Mutating a nanobody against a DUF6075 family protein

The target is a DUF6075 family protein from Halalkalibacter alkalisediminis: MFLSYEHEKAFFSIREEAAGKYKNNKEYMSVAFLMAGNEELKQKMKPYFDMDEGFFKSALMFEKEDFSTSLQVMAKLAVHLFNNNETVDPLDLIGYLDEDNFELALQVIKFRKYGLDQGYTAKDGNMMIR

The starting nanobody, numbered sequentially along its chain, was: QVQLQESGGGSVQAGGSLTLSCAASGYNFRNAGMGWFRQAPGKENEGVAAINGKTGSATYADSVKGRFTISRDNAKDTVYLRMNSLKPEDTAIYYCASEGGSTLRPEAWAYWGQGTQVTVSS

Structure prediction before any mutation:
């Protein structure tokens, strides 16, 4: 479930930028889901995540970007859900994330499992993907 | 500029062995996922093996499990594919790739080598 109308709106805006073959791919859309829910995370990750070509330069990203501890946990979660090139300790989710980021982490894990289900409804009654 | 250079390809009889090498430069290779892909004539590029940059865990296509082994040597910035019990259907151009993690989906990999030919004759 999207966290808010703003989260859902941002997600579909990011999805629209993706090549068509990635718009329903759970690996790519999980990263989009996370970026849509946290603007600072989006700004730091987007230069390394190419949804036209389809790659995520995650090792370069961690070498070049200065993440706070909480954002590093979220970035590792994104990479983990995308291609497993990072690992995430559940106790780090519990220990380092504030309430909003913790809820975002829980929902992206659920999103990664089920994908963009046509049964999704926006919290504010926005259009469902059918 | 990232460069990946494969070597070790060639011709071998069915049942034989080859080891491919991929030397990486221009990149901090230590935490990047590395993989091997192959393309036979008239077929799509397919993932063969990947080695996770963080854990070192390997992922293999079902068609090569038990026969191929991926490994890496971070001191030499090199990844290897040891291929045993080769079959004619293993004939392909083999490509090294980087920044793809554990996935065998070719589109998820940012950097690619130029390829090395492996030919397995019956």
């Amino acid at each position: 479930m999207f966290l808010s109308y703003e989260h859902e709106k941002a997600f579909f805006s990011i999805r629209e930028e993706a090549a068509g073959k990635y718009k329903n791919n759970k690996e790519y859309m999980s990263v989009a889901f996370l970026m849509a829910g946290n603007e600072e995370l989006k700004q730091k990750m987007k230069p390394y995540f190419d949804m036209d070509e389809g790659f995520f330069k995650s090792a370069l990203m961690f070498e070049k970007e200065d993440f706070s501890t909480s954002l590093q946990v979220m970035a590792k979660l994104a990479v983990h859900l995308f291609n497993n090139n990072e690992t995430v300790d559940p106790l780090d989710l519990i220990g380092y994330l504030d309430e909003d980021n913790f809820e975002l982490a829980l929902q992206v894990i659920k999103f990664r499992k089920y994908g963009l289900d046509q049964g999704y409804t926006a919290k504010d009654g926005n259009m469902m993907i059918r | 500029q990232v460069q990946l250079q494969e070597s070790g390809g060639g011709s071998v009889q069915a049942g034989g062995s080859l080891t491919l090498s991929c030397a990486a430069s221009g990149y901090n290779f230590r935490n990047a996922g590395m993989g091997w892909f192959r393309q036979a004539p008239g077929k799509e590029n397919e993932g063969v093996a990947a080695i996770n940059g963080k854990t070192g865990s390997a992922t293999y296509a079902d068609s090569v499990k038990g026969r191929f082994t991926i490994s890496r040597d971070n001191a030499k910035d090199t990844v290897y594919l040891r291929m045993n019990s080769l079959k004619p259907e293993d004939t392909a151009i083999y490509y090294c790739a980087s920044e793809g993690g554990s996935t065998l989906r070719p589109e998820a990999w940012a950097y690619w080598g130029q390829g090395t030919q492996v030919t397995v004759s019956s």

All structures and binding outcomes described here were computed, and none was measured.

The first trial made K54R/S102T in the binder. K54, in CDR2, lay against target E86, near the like-charged K76, while S102, in CDR3, formed a backbone hydrogen bond with target N83. With K54R/S102T, predicted binding held steady. R54 added a salt bridge to E86, but the bonds from binder positions 100 and 102 to N83 disappeared. Gains and losses may have cancelled, and the starting design remained the current lead.

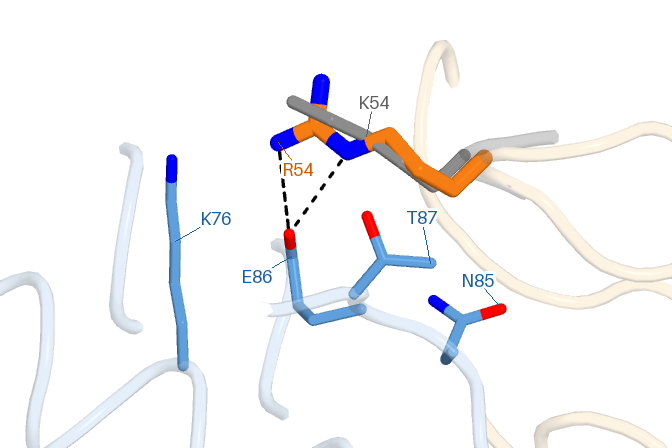
K54R beside target K76, N85, E86 and T87, with the old side chain gray, the new one orange and target residues blue. Here and below, any dashes link polar atoms that lie close in one sampled model; the text goes by what most predictions agree on, which may be fewer bonds.

Next came A32L/G101F. A32, in CDR1, grazed target A59 and N85, and G101, in CDR3, grazed N83 and N85. The binder with A32L/G101F was expected to bind far less avidly than the current lead. It could not be placed reliably on the target. Both mutations added bulk close to the surface, so crowding was a plausible cause.

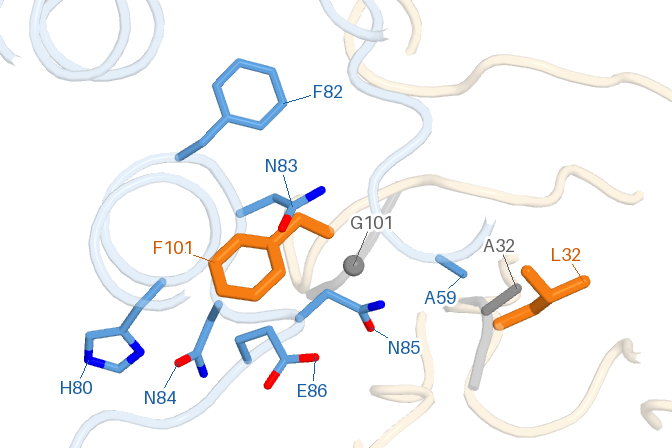
G101F and A32L overlaid on the earlier pose, near target A59, F82, N83 and N85.

G101Q/R105Y changed the same glycine along with CDR3 residue R105, which formed a salt bridge with target E27. This variant behaved as a compromised binder in the prediction, and its position on the target was uncertain. Either the longer side chain at 101 or the replacement of a charge by a ring at 105 could have been responsible.

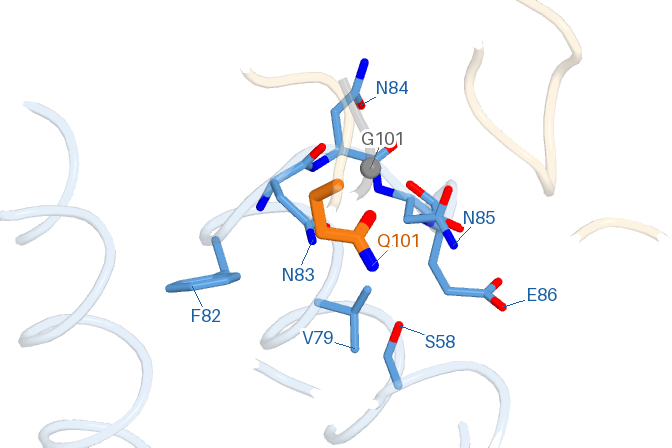
G101Q overlaid on the earlier pose, near target F82, N83, N84 and N85.

G33A/K54R/S102T/R105D combined the first pair with two further mutations. The backbone of G33, in CDR1, bonded to target N85, while K54, S102 and R105 met E86, N83 and E27, respectively. Per the model, the combination probably enhanced recognition of the target, and it became the current lead.

A33 only brushed N85, but R54 lay along target N85, E86 and T87 and hydrogen-bonded to N84. T102 bonded to E27 and packed against F82, while D105 formed a salt bridge with target K21. Reversing the charge at 105 had apparently given CDR3 a new partner, with threonine taking over at E27. Since K54R/S102T alone had been neutral, the gain seemed to need G33A, R105D or both.

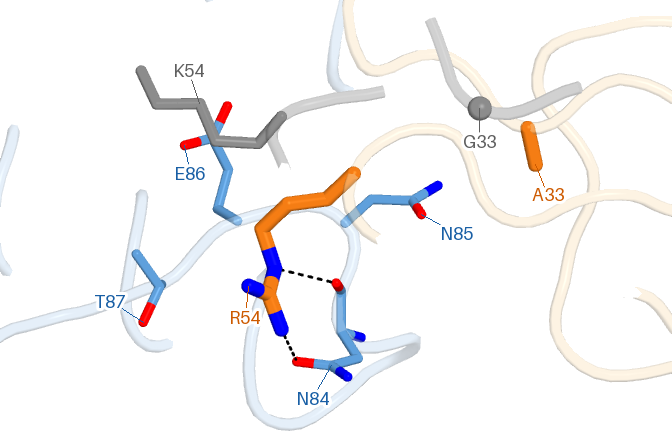
K54R and G33A beside target N84, N85, E86 and T87.

The following trial was Y27V/G53D. Binder Y27, in CDR1, rested on target A59, L60 and E63, and the backbone of binder G53, in CDR2, bonded to N85. With Y27V/G53D, predicted binding weakened sharply, and no dependable pose emerged. Valine may have been too short to replace the ring, or aspartate may have been unwelcome near the acidic target E86.

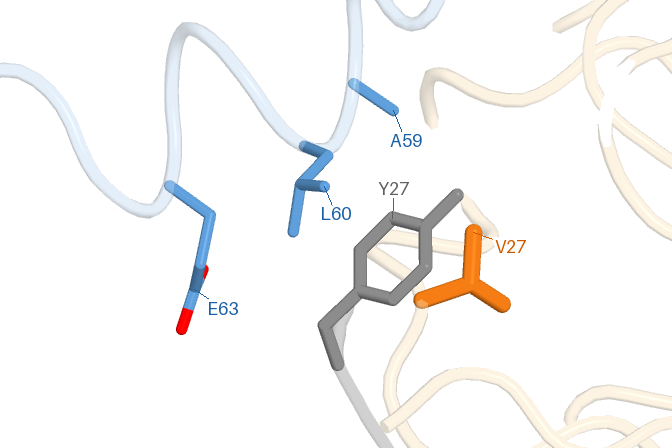
Y27V overlaid on the earlier pose, near target A59, L60 and E63.

G53D/G101S/A108P/A110G again altered the glycine bonded to N85, plus three CDR3 residues. G101 lightly touched target Y28, G54, F82 and N83, A108 sat on target G54, and A110 lay against F55 and K57. This binder was expected to bind far less avidly than the current lead, and its placement was unresolved. Proline restricts a backbone and glycine loosens it, so CDR3 may have changed shape, although G53D was also a suspect.

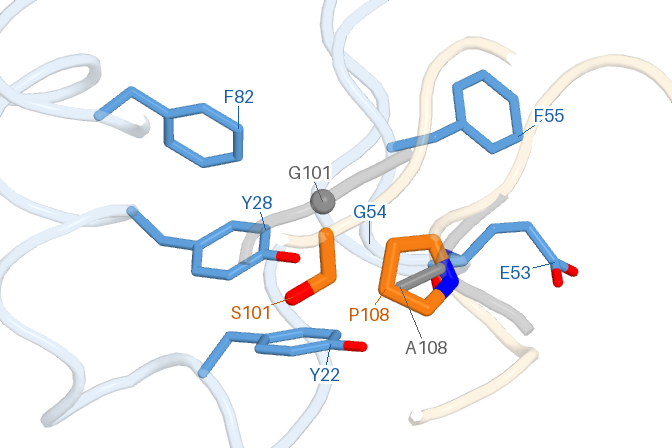
A108P and G101S overlaid on the earlier pose, near target Y28, G54, F55 and F82.

T103G removed the side chain of a CDR3 residue that had no consistent contact with the target. Variant T103G behaved as an improved binder in the prediction and became the current lead. G103 made no consistent contact either, so the contacts did not explain the gain. Glycine may have let the loop turn more easily between T102 and D105.

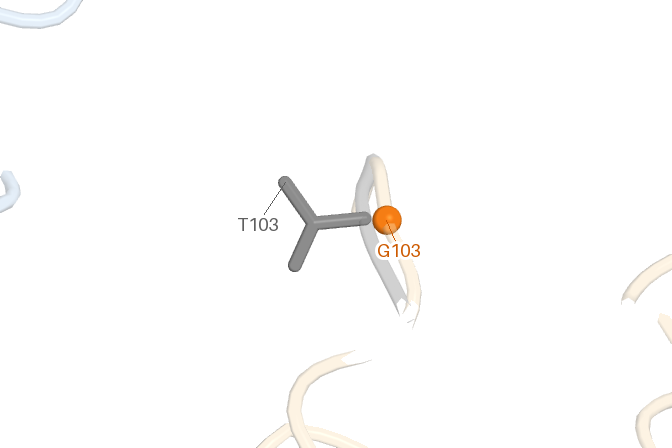
T103G, with no target residue near enough to be drawn.

In R30H/G53A, the old CDR1 arginine skimmed target A59, and the old glycine bonded to N85 through its backbone. Per the model, the pair probably enhanced recognition of the target, and it was carried forward as the current lead. H30 had no lasting contact, and A53 kept the backbone bond. Binder G101 gained a backbone bond to N83, while N31 and N52 lost bonds to N85. Alanine may have steadied CDR2, but its effect could not be separated from that of histidine.

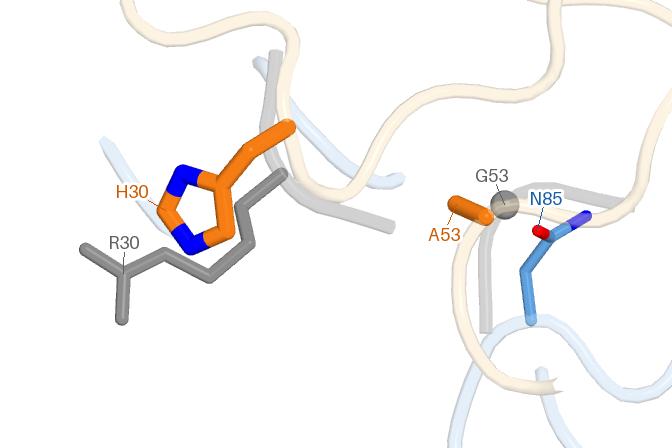
G53A and R30H, shown with target N85.

T55N/E99D followed. T55, in CDR2, just reached target N84. E99, in CDR3, packed against target K57 and A59 and hydrogen-bonded to the backbone of S58, A59 and L60. With T55N/E99D, predicted binding weakened greatly, leaving no trustworthy pose. Aspartate keeps the charge but is one carbon shorter, so it may have fallen short of that backbone. T55N could also have contributed.

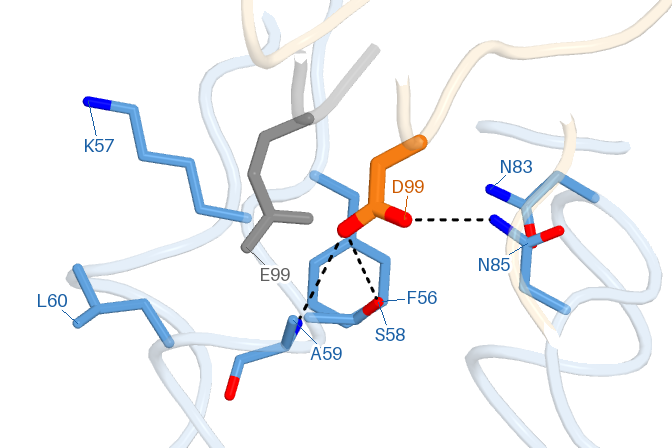
E99D near target K57, S58, A59 and L60.

The next trial was A32L/A33I/G101P/T102N. The two alanines lightly touched target A59 and N85, respectively, G101 bonded to N83, and T102 bonded to E27 while packing against E27, Y28 and F82. The resulting binder was expected to bind far less avidly than the current lead.

I33 packed against N83 and bonded to N85, and P101 lay on F82. However, proline lacks a backbone NH and no longer bonded to N83, and N102 kept E27 but left the aromatic rings. Binder N52 and A53 also lost bonds to N84 and N85. The added bulk may have displaced the neighboring loops.

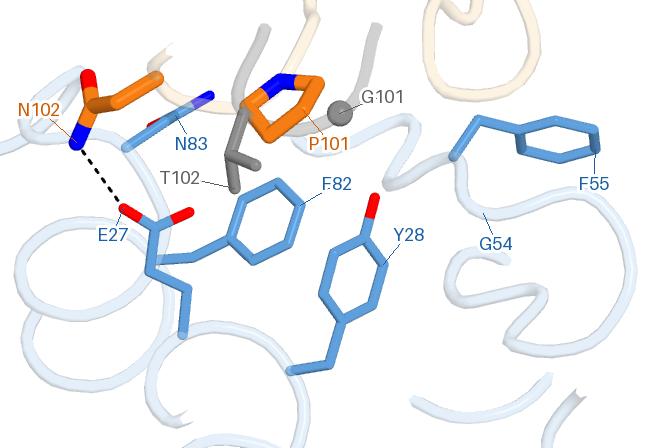
T102N and G101P beside target E27, Y28, F82 and N83.

R54Y replaced the arginine that lay along target N85, E86 and T87, bonding to the N84 side chain and the backbone of N84 and E86. Variant R54Y behaved as a compromised binder in the prediction. Tyrosine still packed against E86 and T87 but made none of those bonds. A rigid, neutral ring probably suited this acidic spot less well than a flexible, positive side chain.

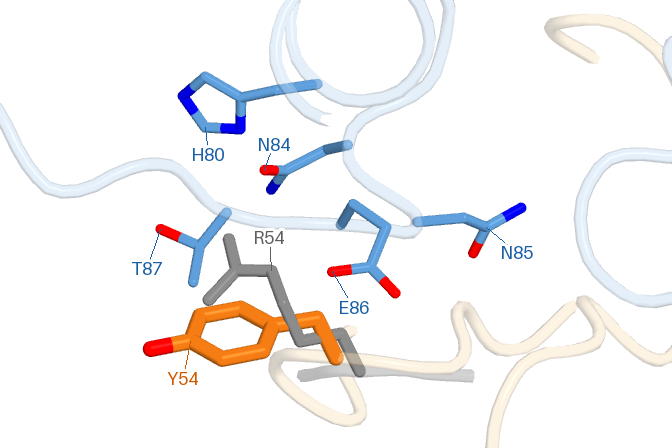
R54Y beside target N84, N85, E86 and T87.

E99M changed only the glutamate that bonded to the backbone of target S58, A59 and L60. Per the model, E99M probably impaired recognition of the target severely, and the binder found no convincing position. Methionine has similar length but lacks the carboxylate, which suggested that filling the space could not replace accepting hydrogen bonds from the backbone.

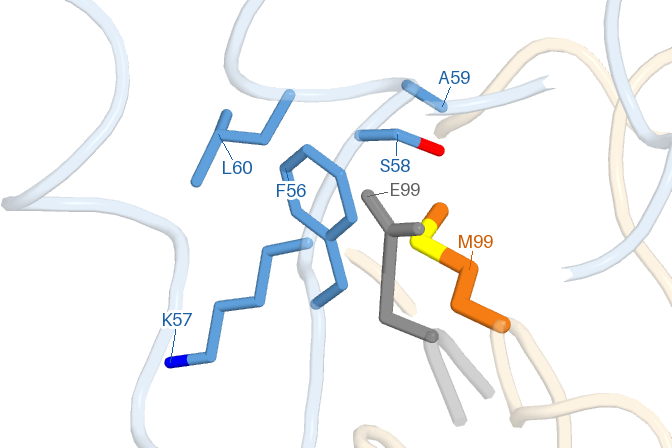
E99M near target K57, S58, A59 and L60.

G101W/A108Y put rings in place of the glycine bonded to target N83 and the alanine resting on target G54. With G101W/A108Y, predicted binding weakened a great deal. W101 packed against E27 and F82, and Y108 against Y22, but T102 lost its packing on E27 and F82, and R54 its bond to E86. Tryptophan appeared to have taken the threonine's place, so the new contacts came at the expense of existing ones.

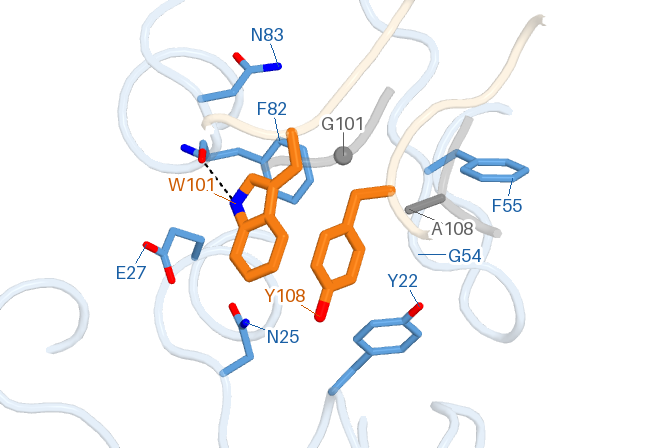
G101W and A108Y beside target Y22, E27, G54 and F82.

E99Q/G100F altered the glutamate at target S58 to L60 and the adjacent glycine, which grazed F55, F56, F82 and N83. This binder was expected to bind far less avidly than the current lead, and no reliable complex was obtained. Glutamine's neutral amide may have held the backbone less well, or phenylalanine may have found no room.

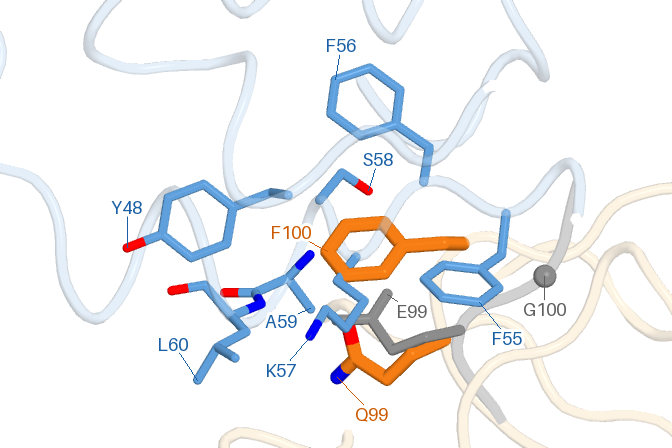
G100F and E99Q overlaid on the earlier pose, near target F55, F56, K57, S58, A59 and L60.

N31Y/E107A came next. N31, in CDR1, made glancing contact with target A59, N85 and E86, and E107, in CDR3, formed a salt bridge with K21. The variant behaved as a compromised binder in the prediction. Y31 merely brushed A59, and A107 brushed target E53 and F55. Losing the salt bridge was the likelier cause, though neither mutation was tested alone.

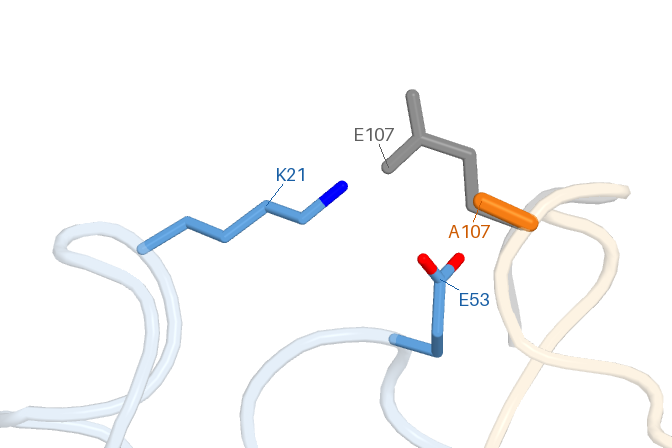
E107A near target K21 and E53.

R54K restored the original lysine in place of the arginine that bonded to target N84 and E86. Per the model, R54K probably left recognition of the target intact, and the current lead kept its arginine. K54 packed against E86 and T87 without the hydrogen bonds, while binder N31 gained contacts with A59 and N85 and binder Y27 lost some packing. Tyrosine had lost the same bonds and fared worse, so positive charge or flexibility seemed to matter more than the bonds themselves.

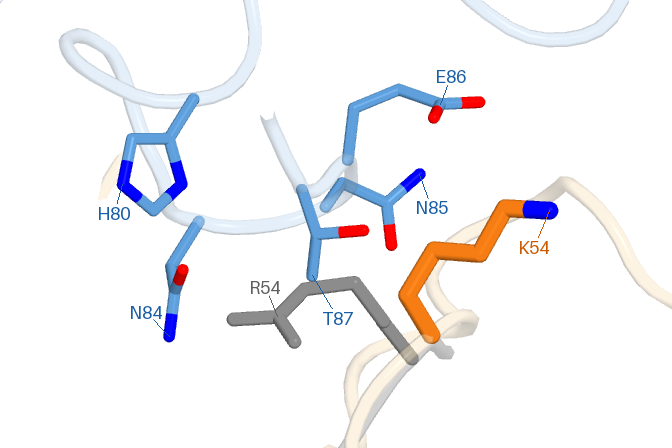
R54K beside target N84, N85, E86 and T87.

D105N swapped the aspartate paired with target K21 for its neutral counterpart. With D105N, predicted binding weakened, and the mutation was set aside. N105 made only faint contact with K21 and Y22. Because the two side chains are nearly identical in shape, the result pointed to the negative charge as the useful feature.

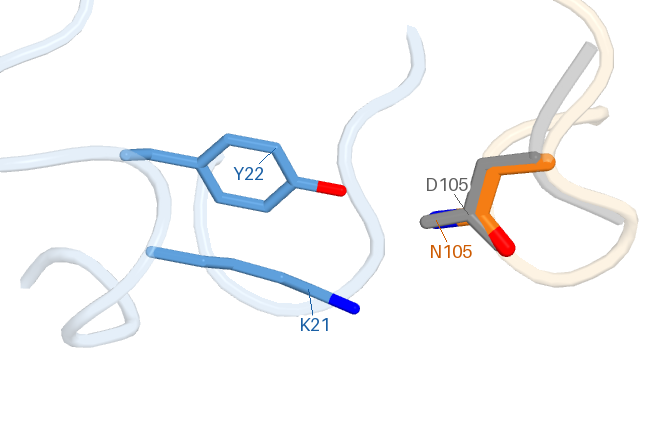
D105N near target K21 and Y22.

The best design overall carried R30H/G33A/G53A/K54R/S102T/T103G/R105D. It was predicted to bind far better than the starting nanobody, with a confidently modelled interface. Its sequence was: QVQLQESGGGSVQAGGSLTLSCAASGYNFHNAAMGWFRQAPGKENEGVAAINARTGSATYADSVKGRFTISRDNAKDTVYLRMNSLKPEDTAIYYCASEGGTGLDPEAWAYWGQGTQVTVSS

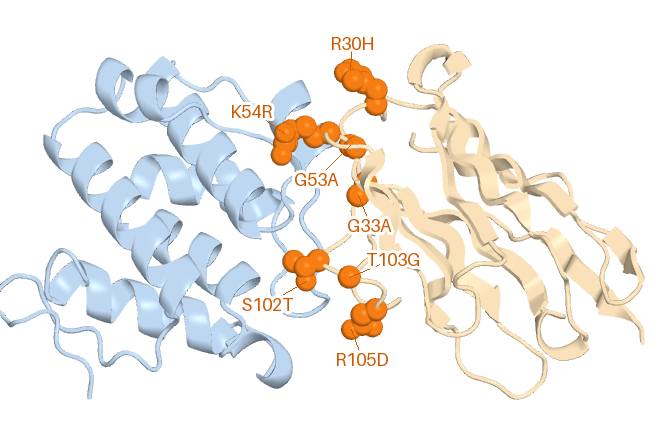
The final complex, with the target pale blue, the binder pale orange and side chains that differ from the start as orange spheres.

For this target, the predictions favored a glutamate at binder position 99, with the length and charge to meet the backbone of target S58 to L60. Every variant that replaced it fared far worse. They also favored acidic residues at 105 and 107 facing target K21, with the clearer evidence at 105. Along the target loop from N83 to T87, they favored N52, a small residue at 53 and arginine or lysine at 54.

Threonine at binder position 102 suited the mixed surface of target E27, Y28 and F82, offering a hydroxyl for bonding and a methyl for packing, and glycine was preferred at 103. Binder Y27 covered target L60 and E63, with the N28 backbone bonding to E63, while A108, A110 and Y111 lay along target G54, F55 and K57.

The predictions disfavored tyrosine at binder position 54 and loss of the charges facing K21. Aspartate at 53, any replacement of G101, and bulky residues at 32, 33, 100 or 108 also looked best avoided, although these were only tried alongside other mutations. Overall, the favored binder kept small residues where its loops ran close to the target and placed charged or polar groups within reach of matching partners.